Side-chain substitutions in a minibinder against a bacterial VOC domain-containing protein

The starting design is a 79-residue minibinder that lays its fifth strand along a strand of its target, a bacterial VOC domain-containing protein, and also reaches a neighbouring target helix and the target's C-terminal tail. Nothing here has been tested at the bench: the structures and all effects on binding are a model's predictions.

Target sequence: MKAGHIELPVSDPVRSMKFYTEVLGFKLDVNQDNRFIWLTSNGYTLLLRPGKPATGDFSASPNLCLYVADVAGAVHRLAAHGVQLIEHSSCIHFRDPDGHWFQVANPGDDHSSDAASGA

Starting binder sequence: SSKQLEKVEKAVKKITGFDPKRKKNKRGIEYLVLDEKGNILVGPSLDDDDKFLVRYKKDGETVIEIVTFEKLIEIIKSQ

Predicted structure:
Amino acid sequence: MKAGHIELPVSDPVRSMKFYTEVLGFKLDVNQDNRFIWLTSNGYTLLLRPGKPATGDFSASPNLCLYVADVAGAVHRLAAHGVQLIEHSSCIHFRDPDGHWFQVANPGDDHSSDAASGA
Amino acid sequence: SSKQLEKVEKAVKKITGFDPKRKKNKRGIEYLVLDEKGNILVGPSLDDDDKFLVRYKKDGETVIEIVTFEKLIEIIKSQ
């Protein structure tokens, strides 16, 4: 068996496509009728498809970790797009428009909070 | 900017009586500590002089977001 892609149910595929491409930096691969949105990021494949997301707390939900060279810059950029971030145990979490959980991290560094947090 | 943070310093002193501490992060950007325990941190929004990057406690979580000055005042009063 080989892992293929991850499916995320979204209430508005076009809105989510804009968020994932414009805010998260995913690349649009295929847009099927504004309903099934195929995205890629350096070999990872996501499918955004119509559905009612049922998401919980970040500690009880899958989190997709986005690797970045500059975590403080990513925090500021996400916040500038109206994203609320949560810091827990030195990890930075956030949600997409439907409540799907993400992290931002530098894979070589546990110290991510240089922006307004100052620490 | 330094002038942007002065507006916050004056407001916090008026509302809470606390004298905010001005610090720099590892990138040289100034930020304010708005309480003695360090639970509320405020930095500039680099893109908008009327907005602030705030780190604060909400319902037991540490939240980071960009807010207007008016919302920042609401956050300060709620702590």
């Amino acid at each position: 068996m080989k892992a293929g892609h991850i499916e995320l149910p979204v209430s508005d595929p076009v809105r989510s496509m804009k968020f994932y491409t414009e805010v998260l930096g995913f690349k649009l691969d295929v847009n099927q009728d504004n309903r099934f949105i195929w995205l890629t990021s350096n070999g990872y494949t996501l499918l955004l498809r119509p559905g009612k997301p049922a998401t919980g707390d970040f500690s009880a939900s899958p989190n997709l970790c986005l690797y970045v060279a500059d975590v403080a810059g990513a925090v500021h950029r996400l916040a500038a797009h109206g994203v609320q971030l949560i810091e827990h145990s030195s990890c930075i979490h956030f949600r997409d428009p439907d409540g799907h959980w993400f992290q931002v991290a530098n894979p070589g560094d546990d110290h991510s909070s240089d922006a307004a947090s100052g620490a | 900017s330094s002038k942007q943070l002065e507006k916050v310093e004056k407001a916090v002193k008026k509302i809470t009586g606390f004298d905010p501490k001005r610090k720099k992060n590892k990138r040289g950007i100034e930020y304010l500590v708005l309480d003695e325990k360090g639970n509320i941190l405020v930095g500039p929004s680099l893109d908008d002089d009327d907005k602030f990057l705030v780190r604060y406690k909400k319902d037991g979580e540490t939240v980071i977001e960009i807010v207007t000055f008016e919302k920042l005042i609401e956050i300060i009063k709620s702590q």

On that fifth strand, binder Thr62 and Ile64 form backbone hydrogen bonds with target Glu87 and Leu85, respectively. Binder Glu61 rests on target Ile86, binder Val63 and Glu65 meet target Gln84, and binder Ile66 lies against Ala79 and Ala80 of the target helix. Binder Leu46 engages target His76, while binder Arg27 and Arg55 form salt bridges with target Asp70 and Glu87. Each round alters the parent, meaning the best design so far.

Round 1 makes I64V, which is predicted to destabilize the complex severely. Ile64 sits against target Leu85 within the strand pairing, and with valine the model cannot place the binder reliably. Valine is just one carbon smaller, so hydrophobic reach may matter here, though there is no dependable structure to confirm it. The parent keeps isoleucine.

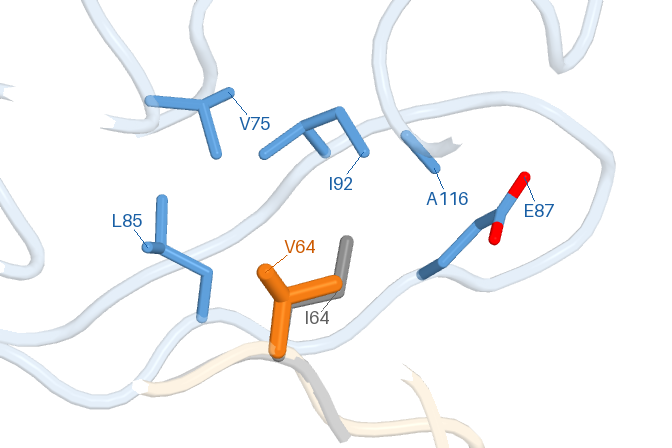
I64V, with the old side chain in gray, the new one in orange, and target residues including Val75, Leu85 and Ile92 in blue. Here and below, any dashes link polar atoms that lie close in one sampled model; the description keeps to bonds found in a majority of the models.

In round 2, R27F underperforms in silico and is dropped. Arg27, in a binder loop, pairs its positive charge with target Asp70. Phenylalanine cannot form that salt bridge, which may be why the variant has no well-defined binding mode.

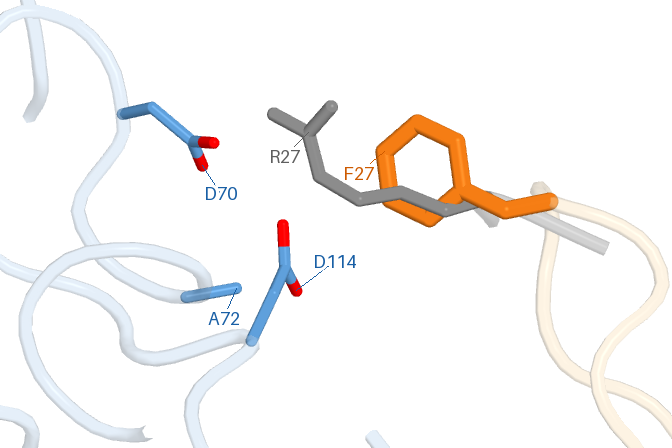
R27F beside target Asp70, Ala72 and Asp114.

Round 3 brings G43Y, predicted to be damaging. Gly43, on the binder's third strand, has no lasting contact with the target, and the tyrosine variant's placement is uncertain, so contacts offer no explanation. A large ring might crowd the binder's own fold or the nearby target tail. Glycine stays.

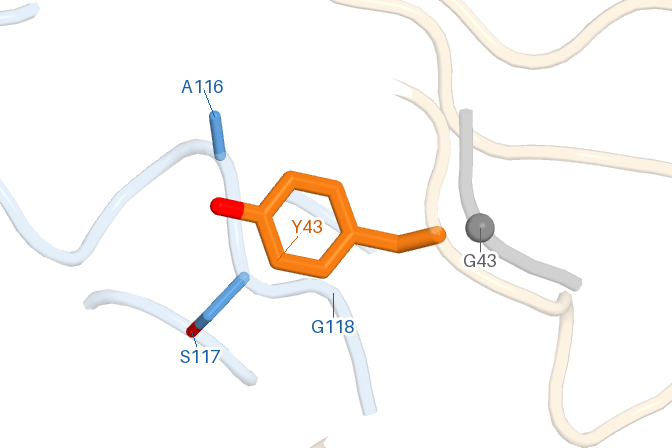
G43Y with target Ala116, Ser117 and Gly118.

L53R, in round 4, underperforms the parent in silico by a wide margin and is discarded. Leu53, on the binder's fourth strand, leans on target Ala116, whereas arginine yields no trustworthy arrangement of the complex. A long, charged side chain probably suits this nonpolar contact poorly.

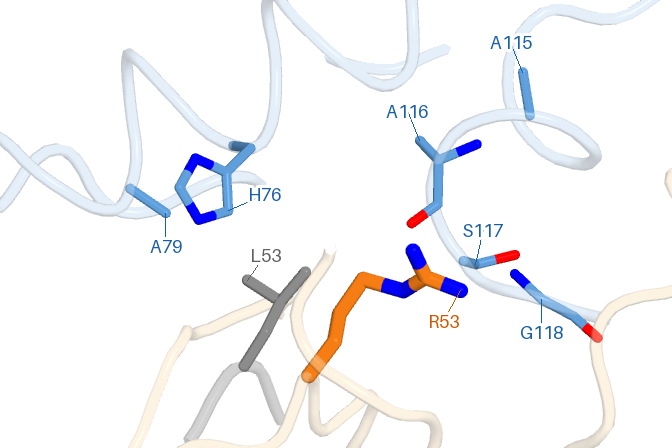
L53R among target His76, Ala79 and Ala115 through Gly118.

Round 5 makes V63I, which is predicted to stabilize the complex. On the binder's pairing strand, isoleucine lies against target Gln84 just as valine does. Both branch at the beta carbon, a shape that favors strands, and the extra carbon plausibly covers more of the glutamine. Elsewhere, binder Lys26 loses touch with target Asp114. V63I is carried forward in the new parent.

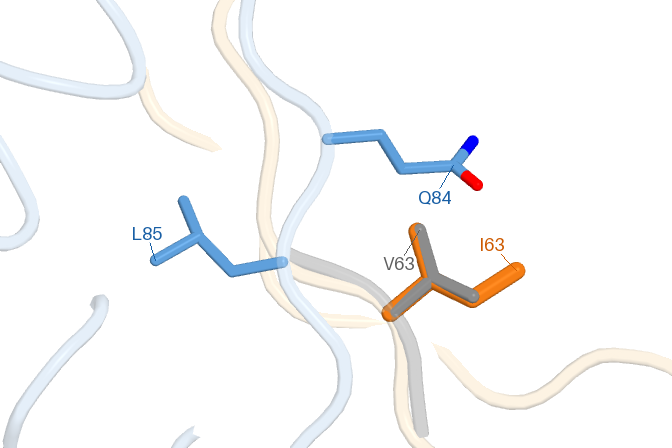
V63I next to target Gln84 and Leu85.

With L46V in round 6, predicted stability is about unchanged. Binder Leu46, in a loop, rests on target His76 and hydrogen bonds to it through the backbone, while valine only grazes it. The interface seems able to absorb a looser contact here, but the substitution is not adopted.

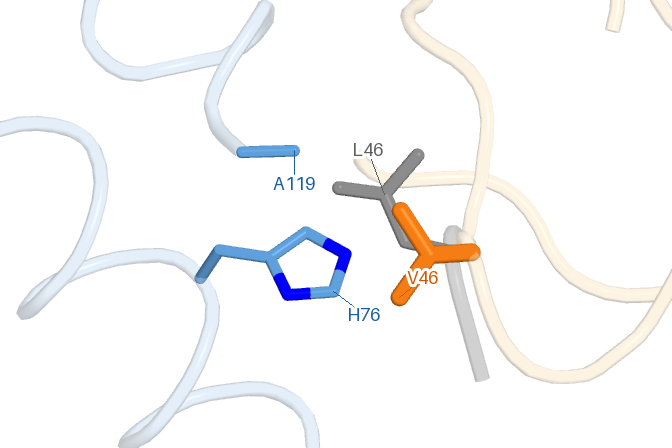
L46V with target His76 and Ala119.

Round 7 introduces R55W, predicted to destabilize the complex. On the binder's fourth strand, the salt bridge to target Glu87 gives way to tryptophan contacts with target Gly118 and Ala119. Binder Thr62 also stops packing against Glu87, although binder Glu61 and Ile64 gain contacts with target Phe58 and Val75. The added packing apparently does not repay what is lost around Glu87, and arginine remains.

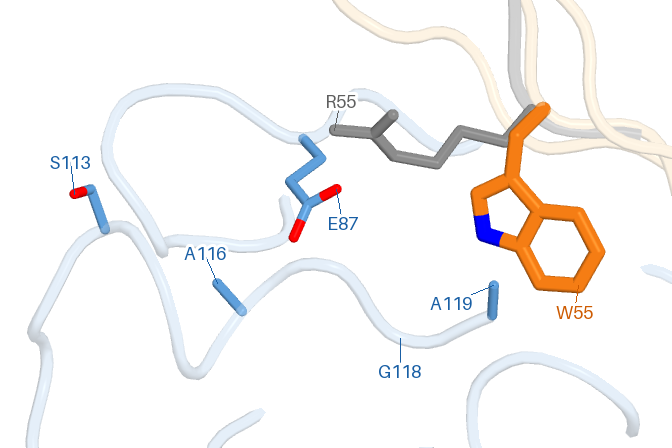
R55W with target residues including Glu87, Gly118 and Ala119.

N39E, in round 8, performs much like the parent in silico and is not kept. Neither asparagine nor glutamate at this binder loop position holds a contact with the target, so the new charge presumably has little to act on.

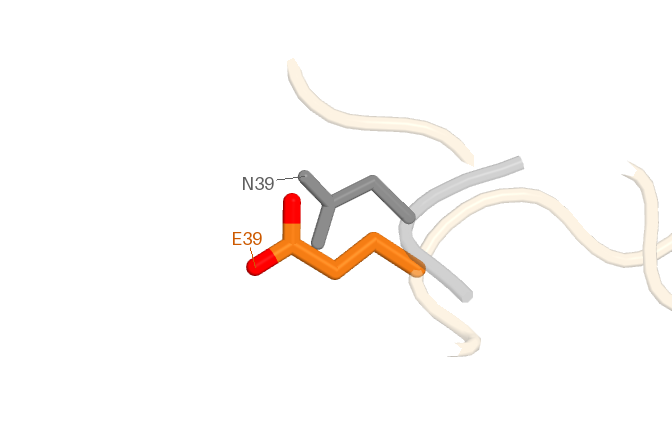
N39E, with no target residue near enough to be drawn.

Round 9 tests L53W, which is predicted to be severely damaging. Leucine offers a compact nonpolar side chain near the target's helix and tail, and with tryptophan the model finds no convincing way to seat the binder. Since an uncharged ring fails as arginine does, size or shape probably matters beyond charge alone. Leucine is retained.

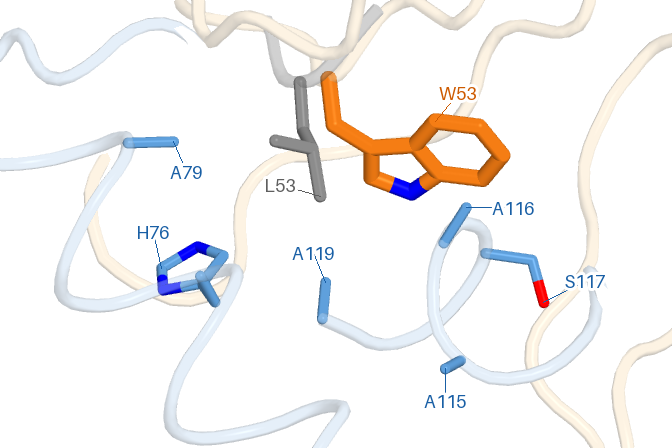
L53W among target residues including His76, Ala79 and Ala116.

In round 10, D47E is predicted to be tolerated, without benefit. Aspartate in this binder loop only brushes target His76 and Ala80, and the longer glutamate settles against His76. An added contact does not always make a better design, and the parent stands.

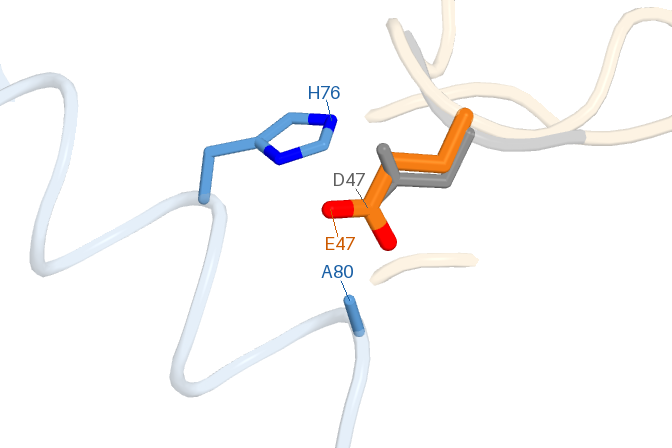
D47E beside target His76 and Ala80.

Round 11 makes L46Q, which comes out roughly level with the parent in silico. Glutamine preserves both the packing and the backbone hydrogen bond with target His76. Together with the valine result, this suggests that the position has no strict need for leucine, which nevertheless stays.

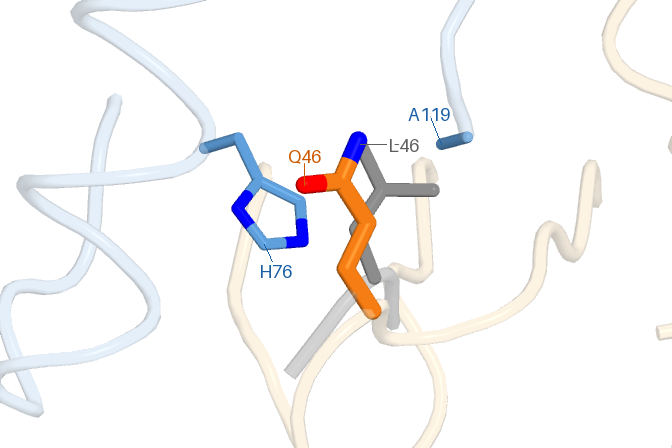
L46Q with target His76 and Ala119.

K26R, in round 12, underperforms in silico and is set aside. In the parent, this binder loop lysine has no persistent target contact, while arginine reaches Asp114 in the target tail. A positive group near an aspartate looks attractive, so the contacts do not account for the decline.

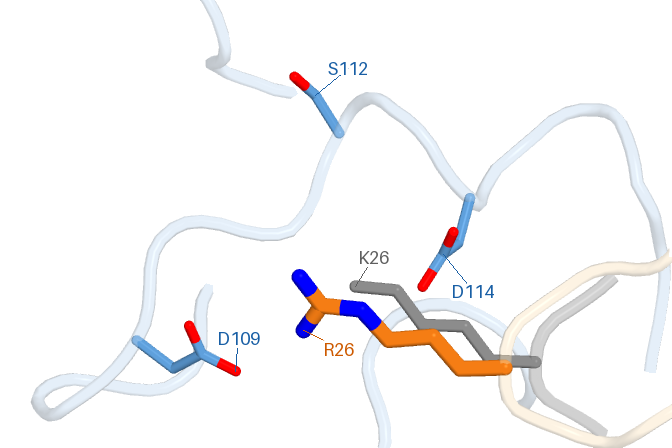
K26R near target Asp109, Ser112 and Asp114.

Round 13 brings I29S, predicted to be neutral. On the binder's second strand, neither isoleucine nor the small, polar serine engages the target consistently, which fits the lack of effect. The parent is unchanged.

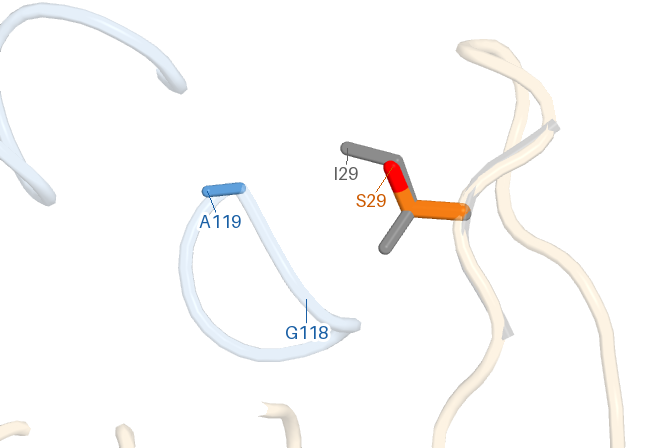
I29S with target Gly118 and Ala119.

In round 14, I66M is predicted to stabilize the complex greatly. Both side chains extend from the binder's fifth strand onto His76, Ala79 and Ala80 of the target helix, so the gain involves no new partner. Alanines leave a shallow nonpolar surface, and the longer, flexible methionine may follow it more closely than branched isoleucine can. Binder Glu61 meanwhile loses its contact with target Ile86. I66M joins V63I in the parent.

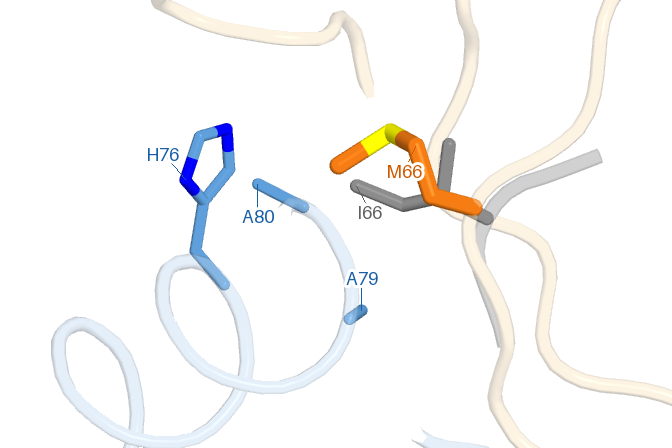
I66M against target His76, Ala79 and Ala80.

D19K, in round 15, leaves the in silico result about where it was and is not taken up. This binder loop residue makes no regular contact with the target before or after, which probably explains why even a charge reversal matters so little.

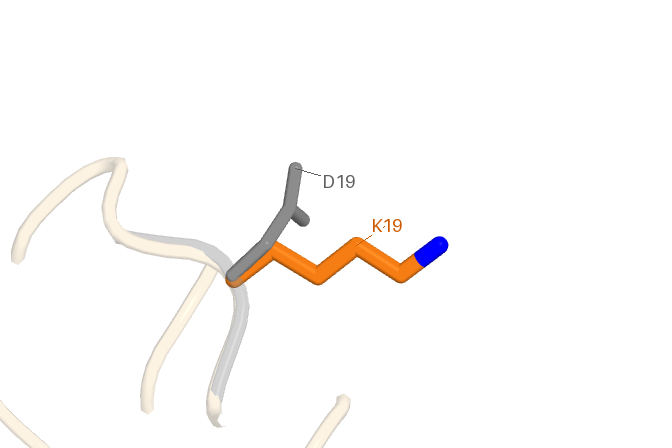
D19K, with the old binder laid onto the new pose and no target residue close enough to be drawn.

Round 16 tests I64L, which is predicted to be tolerated but no better. Leucine maintains the backbone pairing and side-chain contact with target Leu85. Binder Asn25 gains packing and a hydrogen bond to the backbone of target Gly118, while binder Glu65 loses its hydrogen bond to target Gln84. Leucine matches isoleucine in size, unlike the valine tried on an earlier parent, so nonpolar volume seems more important than branching. Isoleucine stays.

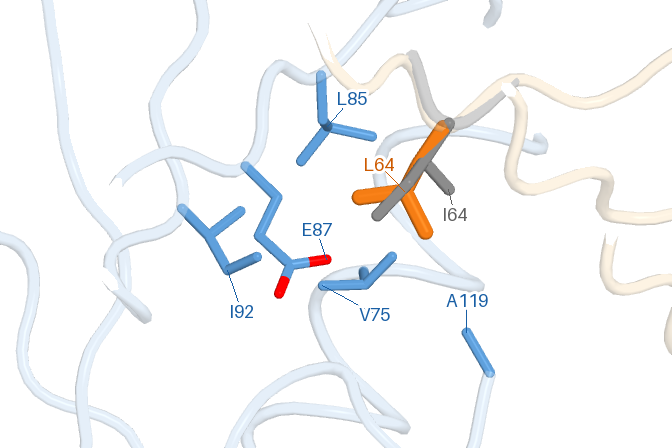
I64L among target residues including Val75, Leu85 and Ile92.

Round 17 introduces L53H, predicted to destabilize the complex sharply. In this parent, Leu53 only skims target His76 and Ala79. Histidine hydrogen bonds to His76 and presses against it and target Gly118, and binder Glu61 regains target Ile86. However, binder Leu46 and Met66 both lose their hold on His76, so the new bond appears to come at the expense of a better arrangement around the helix. As with arginine and tryptophan, a side chain with polar groups and a different shape is a poor stand-in, and leucine remains.

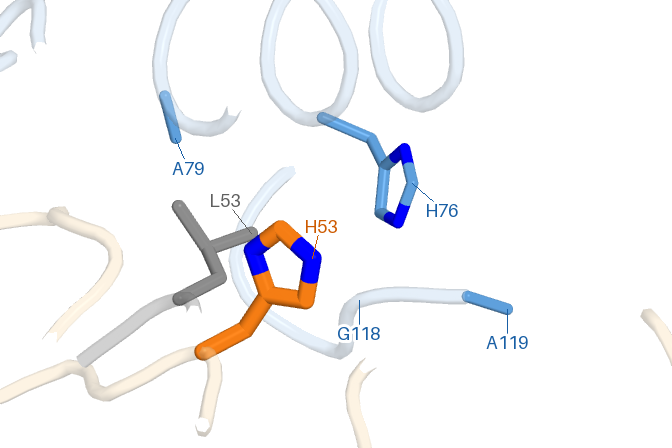
L53H with target His76, Ala79, Gly118 and Ala119.

In round 18, I64Q underperforms in silico and is not kept. Glutamine retains the backbone pairing with target Leu85 but trades packing there for contact with target Val75 and a hydrogen bond to target Glu87. Binder Arg55 and Glu61 also gain packing against target Glu87 and Ile86. The cost of placing an amide among nonpolar residues likely outweighs these additions.

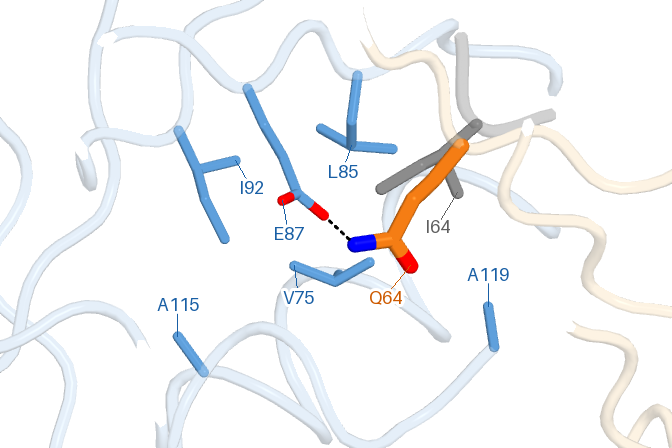
I64Q among target residues including Val75, Leu85, Glu87 and Ile92.

The best design overall is V63I/I66M, which far outperforms the starting design in silico and has a confidently modelled interface.

Final binder sequence: SSKQLEKVEKAVKKITGFDPKRKKNKRGIEYLVLDEKGNILVGPSLDDDDKFLVRYKKDGETIIEMVTFEKLIEIIKSQ

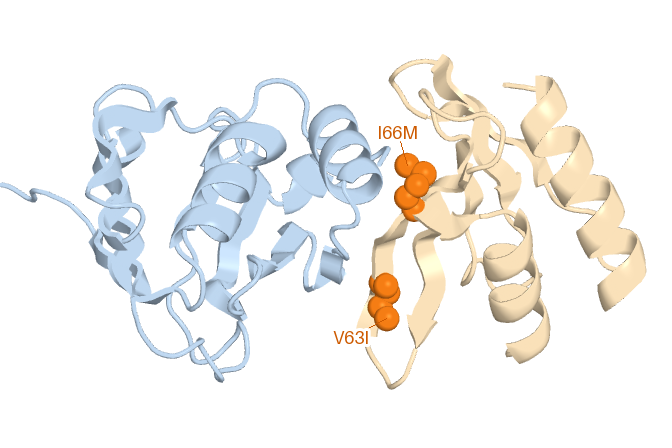
The whole final complex, with the target in pale blue, the binder in pale orange and the V63I/I66M side chains as orange spheres.

Against this target, the predictions favor a binder strand that pairs with target Leu85 and Glu87 through the backbone of binder positions 64 and 62. Position 64 does best with a nonpolar side chain the size of isoleucine or leucine. Position 63 prefers isoleucine to valine against target Gln84, to which binder Glu65 hydrogen bonds. The largest predicted gain comes from methionine at position 66, lying over target His76, Ala79 and Ala80. Around this core, the predictions favor keeping binder Arg27 and Arg55 opposite target Asp70 and Glu87, and leucine at position 53. Binder position 46 meets target His76 but also accepts valine or glutamine. Binder Glu61 ends up near the like-charged target Asp57, a possible repulsion that no round tests.

The changes to avoid in the binder, by these predictions, are a smaller or polar residue at 64, a charged or aromatic one at 53, aromatic replacements for the salt-bridging arginines, tyrosine at 43 and arginine at 26. New contacts with the target's tail bring no predicted gain in any round; the gains come from subtle changes to nonpolar side chains already facing the target's Gln84 and its helix.